# Designing a nanobody against a Pseudomonas tail fiber assembly protein

Target, the tail fiber assembly protein: GLPTPVNWTADVCPDGYFAARYAGSRTSSGEWVKGAWVDDQALTEQEEADLVRKQLVSEAVLKVAKLLEDAALRIAPLQDAVDIDEATEEEIASLKSWKKYRVALNRIPEQLGYPQTIDWPSVPA

Starting nanobody, numbered sequentially: EVQLVESGGGLVQAGGSLRLSCAASGSISDAFSVGWYRQAPGKQRVVVASILFDGRTLYSNSVKGRFTISRDNAKNTVYLQMNSLKPEDTAVYYCWLDGLYGPNYWGQGTQVTVSS

Folding the sequences together gives this model.
């Protein structure tokens, strides 16, 4: 199948209906009359799998974003210490560990089992 | 270590309602996500609903509008209110917790059976 875009937000199907057909109409003035999604067709096995995959990707993207945010908070003061030549040996080692962690997080979509099976990198000490 | 115990399952007629509870033996407030999966006979376990660390809720398309997930952090409990139940909702429902930095946990499951 075609690749799914990797830079999307965690948006879900607008009305949340499984295999829904949107049933709406327009007024004579062109104003949209809000309809409802109608679940009147069964999905194929492939279509169900695609929806499950989309939801798993959405959750993985959000978790990666949260972990990247946490890592950035840990990296910033360590990088500052290095930048002003005041880092201890422990801070230098910690910075390297956190940067390796951040690299692994950014490569999660490249993992063979993504998104069904994800090997989450261990958080540095 | 966290243990998750589901309750509230049972037999219900189509159109009816059930409320599932998942009691955790430890804090759920620091989890990345908590939620519910279900597994129908002969099918893979699939996500039903989840609550993320920032309070956002996610629902599968098949339950959106009918099911509501919630949690009570003071009681370390996750709920799934299931309304307008259909025979297709028949499954074992599993509570799930993603610990973010720790391991993930599954409950033992509770059977929900919806008769026509």
């Amino acid at each position: 199948g075609l690749p799914t875009p990797v830079n999307w937000t965690a948006d879900v199907c607008p009305d949340g209906y499984f295999a829904a057909r949107y049933a709406g109409s327009r007024t004579s003035s062109g104003e949209w009359v809000k309809g409802a999604w109608v679940d009147d067709q069964a999905l194929t096995e492939q279509e169900e799998a695609d929806l499950v995959r989309k939801q798993l990707v959405s959750e993985a993207v959000l978790k990666v974003a949260k972990l990247l945010e946490d890592a950035a908070l840990r990296i910033a003061p360590l990088q500052d210490a290095v930048d002003i030549d005041e880092a201890t040996e422990e801070e230098i080692a910690s910075l390297k560990s956190w940067k390796k962690y951040r690299v692994a997080l950014n490569r999660i979509p490249e993992q063979l089992g993504y998104p069904q099976t994800i090997d989450w990198p261990s958080v540095p000490a | 270590e966290v243990q998750l115990v589901e309750s509230g399952g049972g037999l219900v007629q189509a159109g009816g309602s059930l409320r599932l509870s998942c009691a955790a033996s430890g804090s759920i407030s620091d989890a990345f996500s908590v939620g519910w999966y279900r597994q129908a006979p002969g099918k893979q376990r699939v996500v039903v609903a989840s609550i993320l660390f920032d309070g956002r809720t996610l629902y599968s398309n098949s339950v959106k509008g009918r099911f509501t997930i919630s949690r009570d952090n003071a009681k370390n409990t996750v709920y799934l209110q299931m309304n307008s139940l259909k025979p297709e909702d028949t499954a074992v429902y599993y509570c799930w917790l993603d610990g973010l930095y720790g391991p993930n946990y599954w409950g033992q499951g509770t059977q929900v059976t919806v008769s026509s």

All structures and binding effects here are inferred by computation, not measured.

## The loops facing target Leu62 to Asp70

Let's talk about Arg56→Leu with Tyr101→Trp. Binder Arg56 rests on target Leu62, while binder Tyr101 touches target Leu67 and Val123 and hydrogen-bonds to Asp70. The pair is predicted to hurt binding badly, so the starting design remains the parent, the best design so far. No reliable pose emerges to explain why.

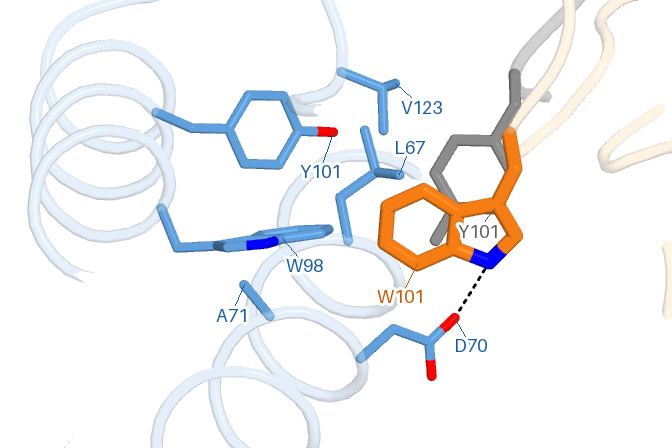
Tyr101→Trp near target Leu67, Asp70 and Val123, with the old side chain gray, the new orange and target residues blue. Each close-up shows one of several predicted models, with close polar atoms joined by dashes; the description keeps to bonds found in a majority of the models.

The next candidate combines Phe32→Tyr, Phe53→Met and Leu100→Phe, whose original side chains together cover target Leu62, Lys63, Lys66 and Leu67. With these in place, the binder is predicted to fall far below the parent. Its placement is uncertain, and no single swap can be blamed.

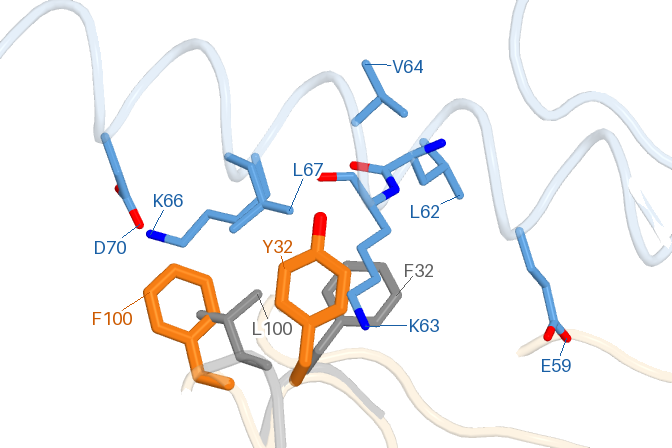
Phe32→Tyr and Leu100→Phe, overlaid on the parent's pose, near target Leu62, Lys63, Lys66 and Leu67.

Leu52→Ile with Arg56→Leu alters two neighbors of target Leu62. This candidate is modelled as equivalent to the parent, which stays. Ile52 meets target Glu59, and Leu56 grazes target Leu62. Since Leu56 is tolerated here, suspicion for the first result falls on Trp101.

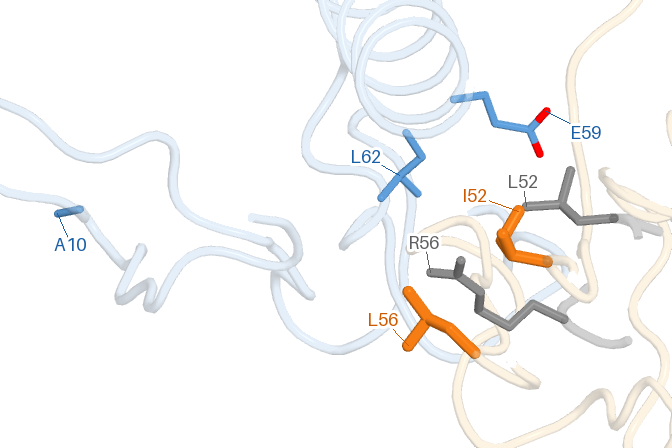
Leu52→Ile and Arg56→Leu near target Glu59 and Leu62.

## Around target Gln55, Glu59 and Lys63

Leu58→Phe replaces a side chain lying against target Glu59. Predicted affinity rises, making this the parent. The ring settles on target Gln55, and the binder shifts so that its Leu52 reaches Glu59. Either change in packing could supply the gain.

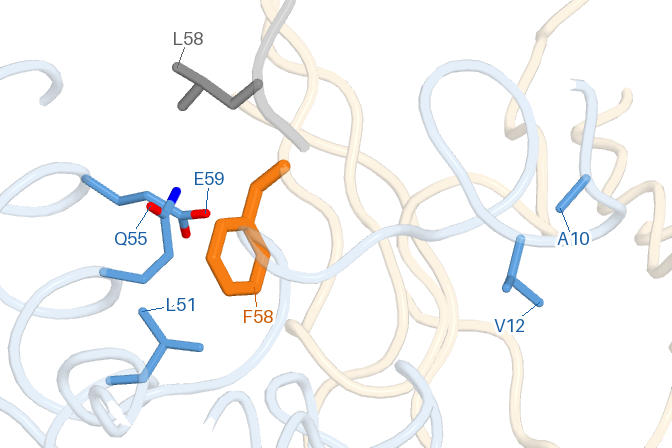
Leu58→Phe near target Gln55 and Glu59.

Consider Ser50→Gly, Phe58→Asn and Leu100→His. Ser50 hydrogen-bonds to target Glu59, Phe58 touches target Gln55, and Leu100 lies on target Lys66 and Leu67. Predicted binding suffers greatly, with no dependable pose. Removing a hydroxyl while making two greasy contacts polar may be too much at once.

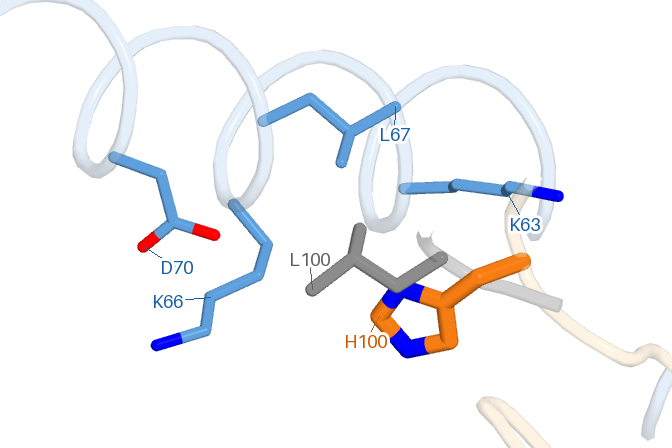
Leu100→His near target Lys66 and Leu67.

Phe32→Leu and Phe58→Leu remove two rings, the first against target Glu59, Leu62 and Lys63, the second against Gln55. With both in place, the binder is expected to underperform the parent severely, and it cannot be placed reliably. The starting design accommodates Leu58, so losing Phe32 is the likelier cause.

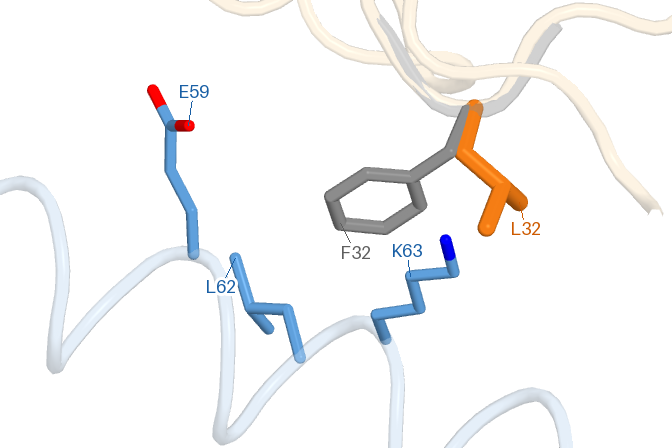
Phe32→Leu, overlaid on the parent's pose, near target Glu59, Leu62 and Lys63.

Leu52→Lys, Phe58→Leu and Asp98→Tyr change, respectively, packing against target Glu59, packing against Gln55 and a salt bridge to Lys63. The candidate is modelled as a weaker binder. Lys52 pairs with target Glu59, Leu58 has no steady partner, and Tyr98 leans on target Glu59 and Lys63. The new salt bridge apparently cannot offset the losses.

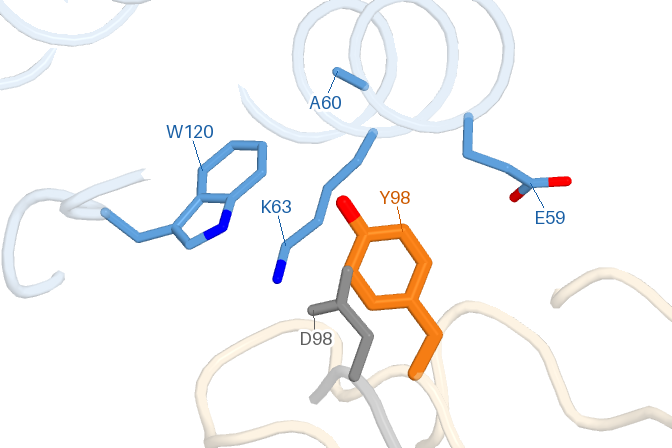
Asp98→Tyr near target Glu59 and Lys63.

Leu52→Lys alone puts a charge where leucine touches target Glu59. Predicted affinity sinks below the parent's. The lysine again bridges to Glu59 and also touches target Leu62. Pulling charges out of water may cost more than their pairing repays.

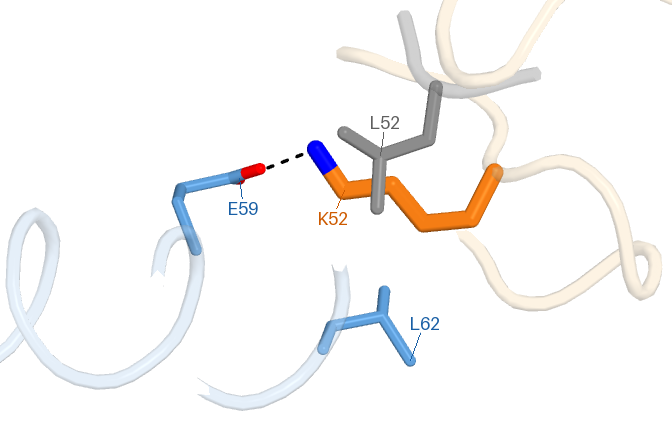
Leu52→Lys near target Glu59 and Leu62.

Now take Asp98→Trp, which replaces the salt-bridge partner of target Lys63. It is predicted to hurt binding. Trp98 lies against target Glu59, and the bridge is gone. As with Tyr98, a bulky ring seems a poor substitute for a small polar group beside these charges.

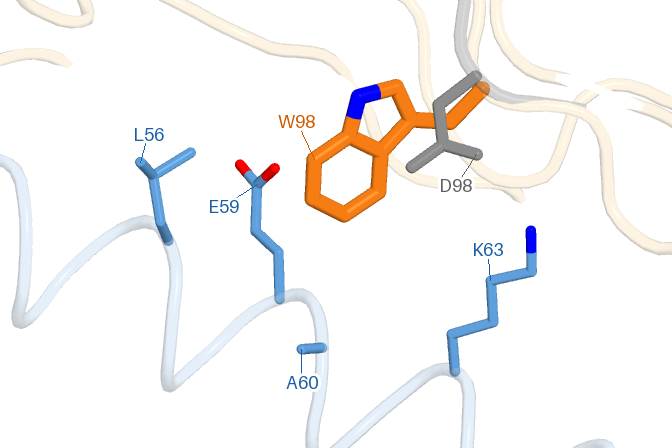
Asp98→Trp near target Glu59 and Lys63.

Leu52→Tyr and Phe53→Trp enlarge the residues touching target Glu59 and Lys66, respectively. With them in place, computed binding matches the parent's, and the pair is not kept. Tyr52 hydrogen-bonds to target Glu59 and contacts Leu62, while Trp53 stays on target Lys66. The added contacts bring no evident net benefit.

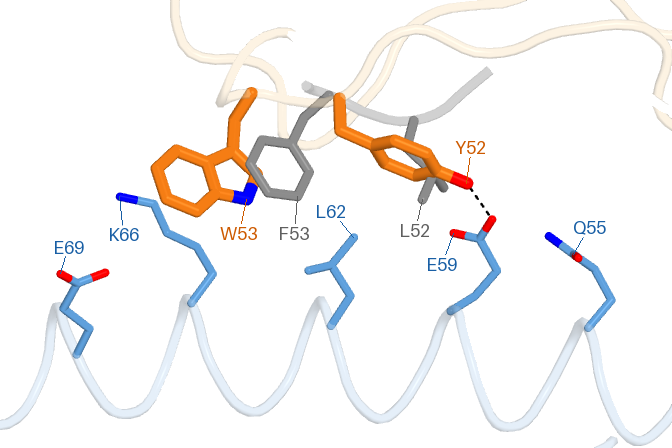
Leu52→Tyr and Phe53→Trp near target Glu59, Leu62 and Lys66.

Leu52→Tyr next comes with Asp98→Asn and Asn104→Ser. In the parent, Leu52 touches target Glu59, Asp98 pairs with target Lys63, and Asn104 has no steady contact. The candidate is modelled as an improved binder and becomes the parent.

Tyr52 hydrogen-bonds to target Glu59, Asn98 bonds to both target Glu59 and Lys63, and Ser104 remains uninvolved. Binder Ser33 and Trp96 also reach Glu59. An amide both donates and accepts hydrogen bonds, so it may suit these opposite charges better than aspartate, which would repel the glutamate. Still, the three swaps share the credit.

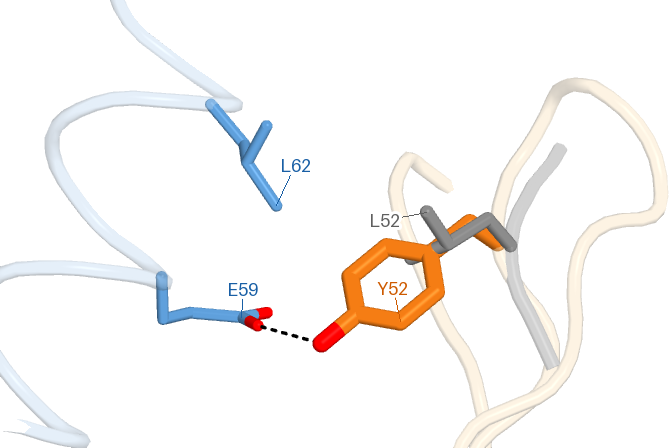
Leu52→Tyr near target Glu59 and Leu62, with the previous binder overlaid on the new pose.

Trp96→Asn removes a large ring from beside target Glu59. Predicted affinity stays about level, and the parent is retained. Asn96 makes no lasting contact and binder Ser33 loses its hydrogen bond, suggesting that neither that bond nor the ring is essential.

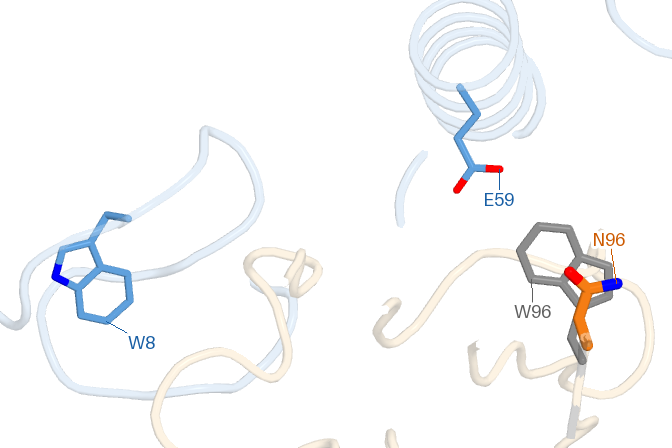
Trp96→Asn with target Trp8 and Glu59.

Let's look at Phe58→Leu with Trp96→Tyr. By now Phe58 only brushes target Gln55, while Trp96 rests on target Glu59. The pair is predicted to help binding and is carried forward. Leu58 grazes target Pro14, and Tyr96 has no steady partner, so direct contacts don't explain the gain. A shift that gives binder Gln44 a backbone hydrogen bond with target Glu48 may contribute.

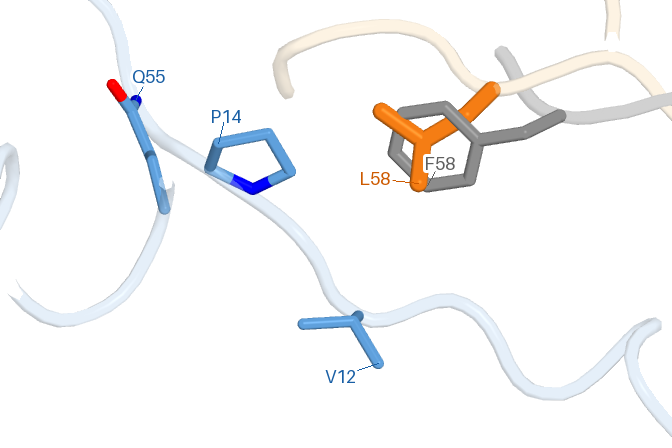
Phe58→Leu near target Pro14 and Gln55.

Asp54→Trp and Asn98→Val change one residue without a stable contact and another bonded to target Glu59 and Lys63. With both in place, the binder is predicted to trail the parent by far, with no trustworthy pose. Valine's side chain cannot make those hydrogen bonds, though the bulk of Trp54 could also matter.

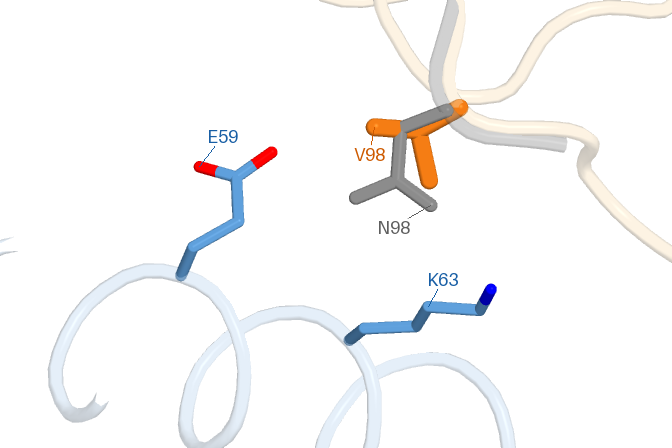
Asn98→Val, overlaid on the parent's pose, near target Glu59 and Lys63.

## Contacts at target Trp8, Lys66 and Asp70

Arg56→Phe replaces a residue that now only skims target Trp8. The candidate is modelled as a much weaker binder. Phe56 lies against target Arg21 in a shifted pose. The contacts don't account for so large a loss, especially as leucine is tolerated in an earlier candidate.

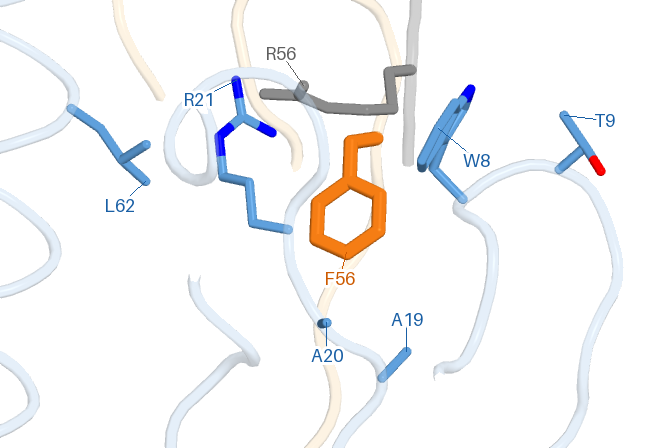
Arg56→Phe near target Trp8 and Arg21.

Phe53→Gly deletes the ring resting on target Lys66. Expected affinity drops below the parent's. Glycine makes no steady contact, so it probably leaves the lysine's hydrocarbon stem uncovered, and it may loosen the loop.

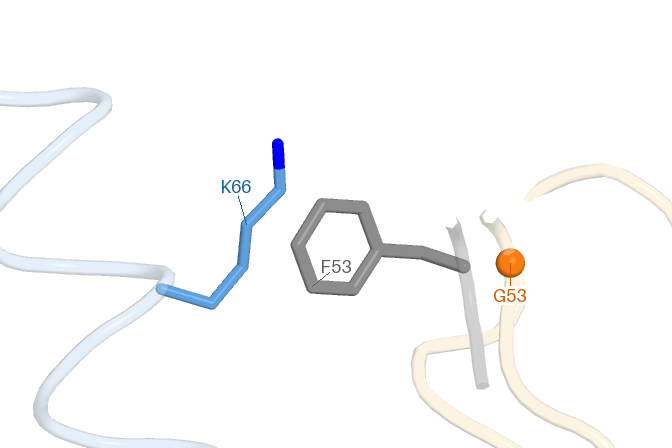
Phe53→Gly near target Lys66.

Next is Tyr101→Phe, at the binder residue that touches target Leu67 and Val123 and hydrogen-bonds to Asp70. It is predicted to hurt binding greatly. The ring keeps both hydrophobic partners but loses Asp70. Only a hydroxyl is removed, which points strongly to that hydrogen bond.

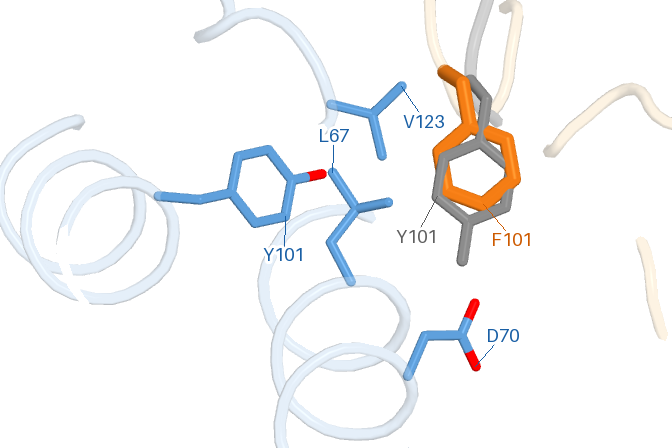
Binder Tyr101→Phe near target Leu67, Asp70 and Val123.

Phe32→Lys, Arg56→Leu and Tyr101→Arg come together. Phe32 covers target Leu62, Lys63 and Lys66, Arg56 skims target Trp8, and Tyr101 meets target Leu67, Asp70 and Val123. With these swaps, the binder is predicted to underperform the parent by a wide margin. No convincing pose results, plausibly because two packing rings become positive charges near the target's lysines.

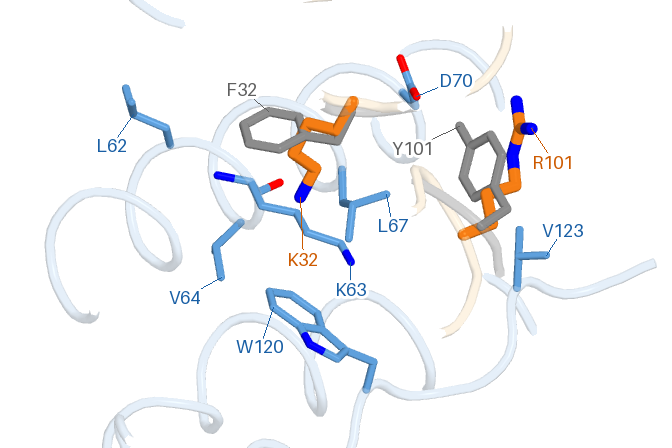
Phe32→Lys and Tyr101→Arg, overlaid on the parent's pose, near target Leu62, Lys63, Leu67 and Asp70.

## The whole interface

The best design carries Leu52→Tyr, Trp96→Tyr, Asp98→Asn and Asn104→Ser. It has a confidently modelled interface and is predicted to bind far better than the start.

Its sequence: EVQLVESGGGLVQAGGSLRLSCAASGSISDAFSVGWYRQAPGKQRVVVASIYFDGRTLYSNSVKGRFTISRDNAKNTVYLQMNSLKPEDTAVYYCYLNGLYGPSYWGQGTQVTVSS

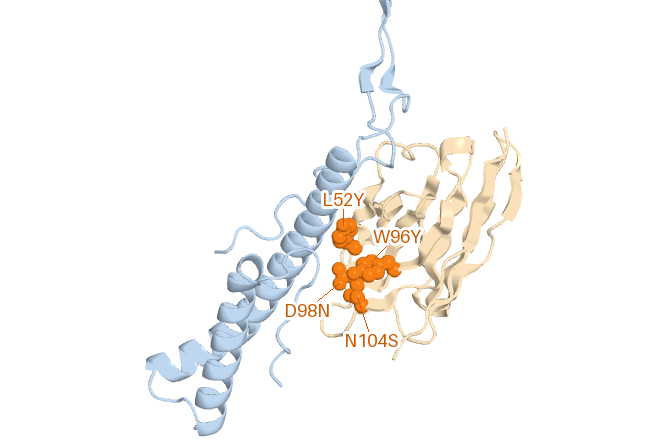
The final complex, with the target pale blue, the binder pale orange and side chains differing from the start as orange spheres.

The predictions favor a binder that covers the target's helical face from Glu59 to Asp70. The clearest preference is tyrosine at binder position 101, with its ring on target Leu67 and Val123 and its hydroxyl on Asp70. Binder Phe32, Phe53 and Leu100 supply hydrophobic cover for the target's leucines and lysine stems.

Around target Glu59 and Lys63, they favor neutral hydrogen-bonding groups, here binder Tyr52 and Asn98 in combination. Binder framework residues, including Ala40, Lys43 and Gln44, add a second patch at target Tyr17 and Glu48. The preference at binder positions 58 and 96 seems to depend on context.

On the binder, the predictions argue against lysine at 52, phenylalanine at 56, bulky rings at 98, stripping the ring from 53 or probably 32, and losing the hydroxyl at 101.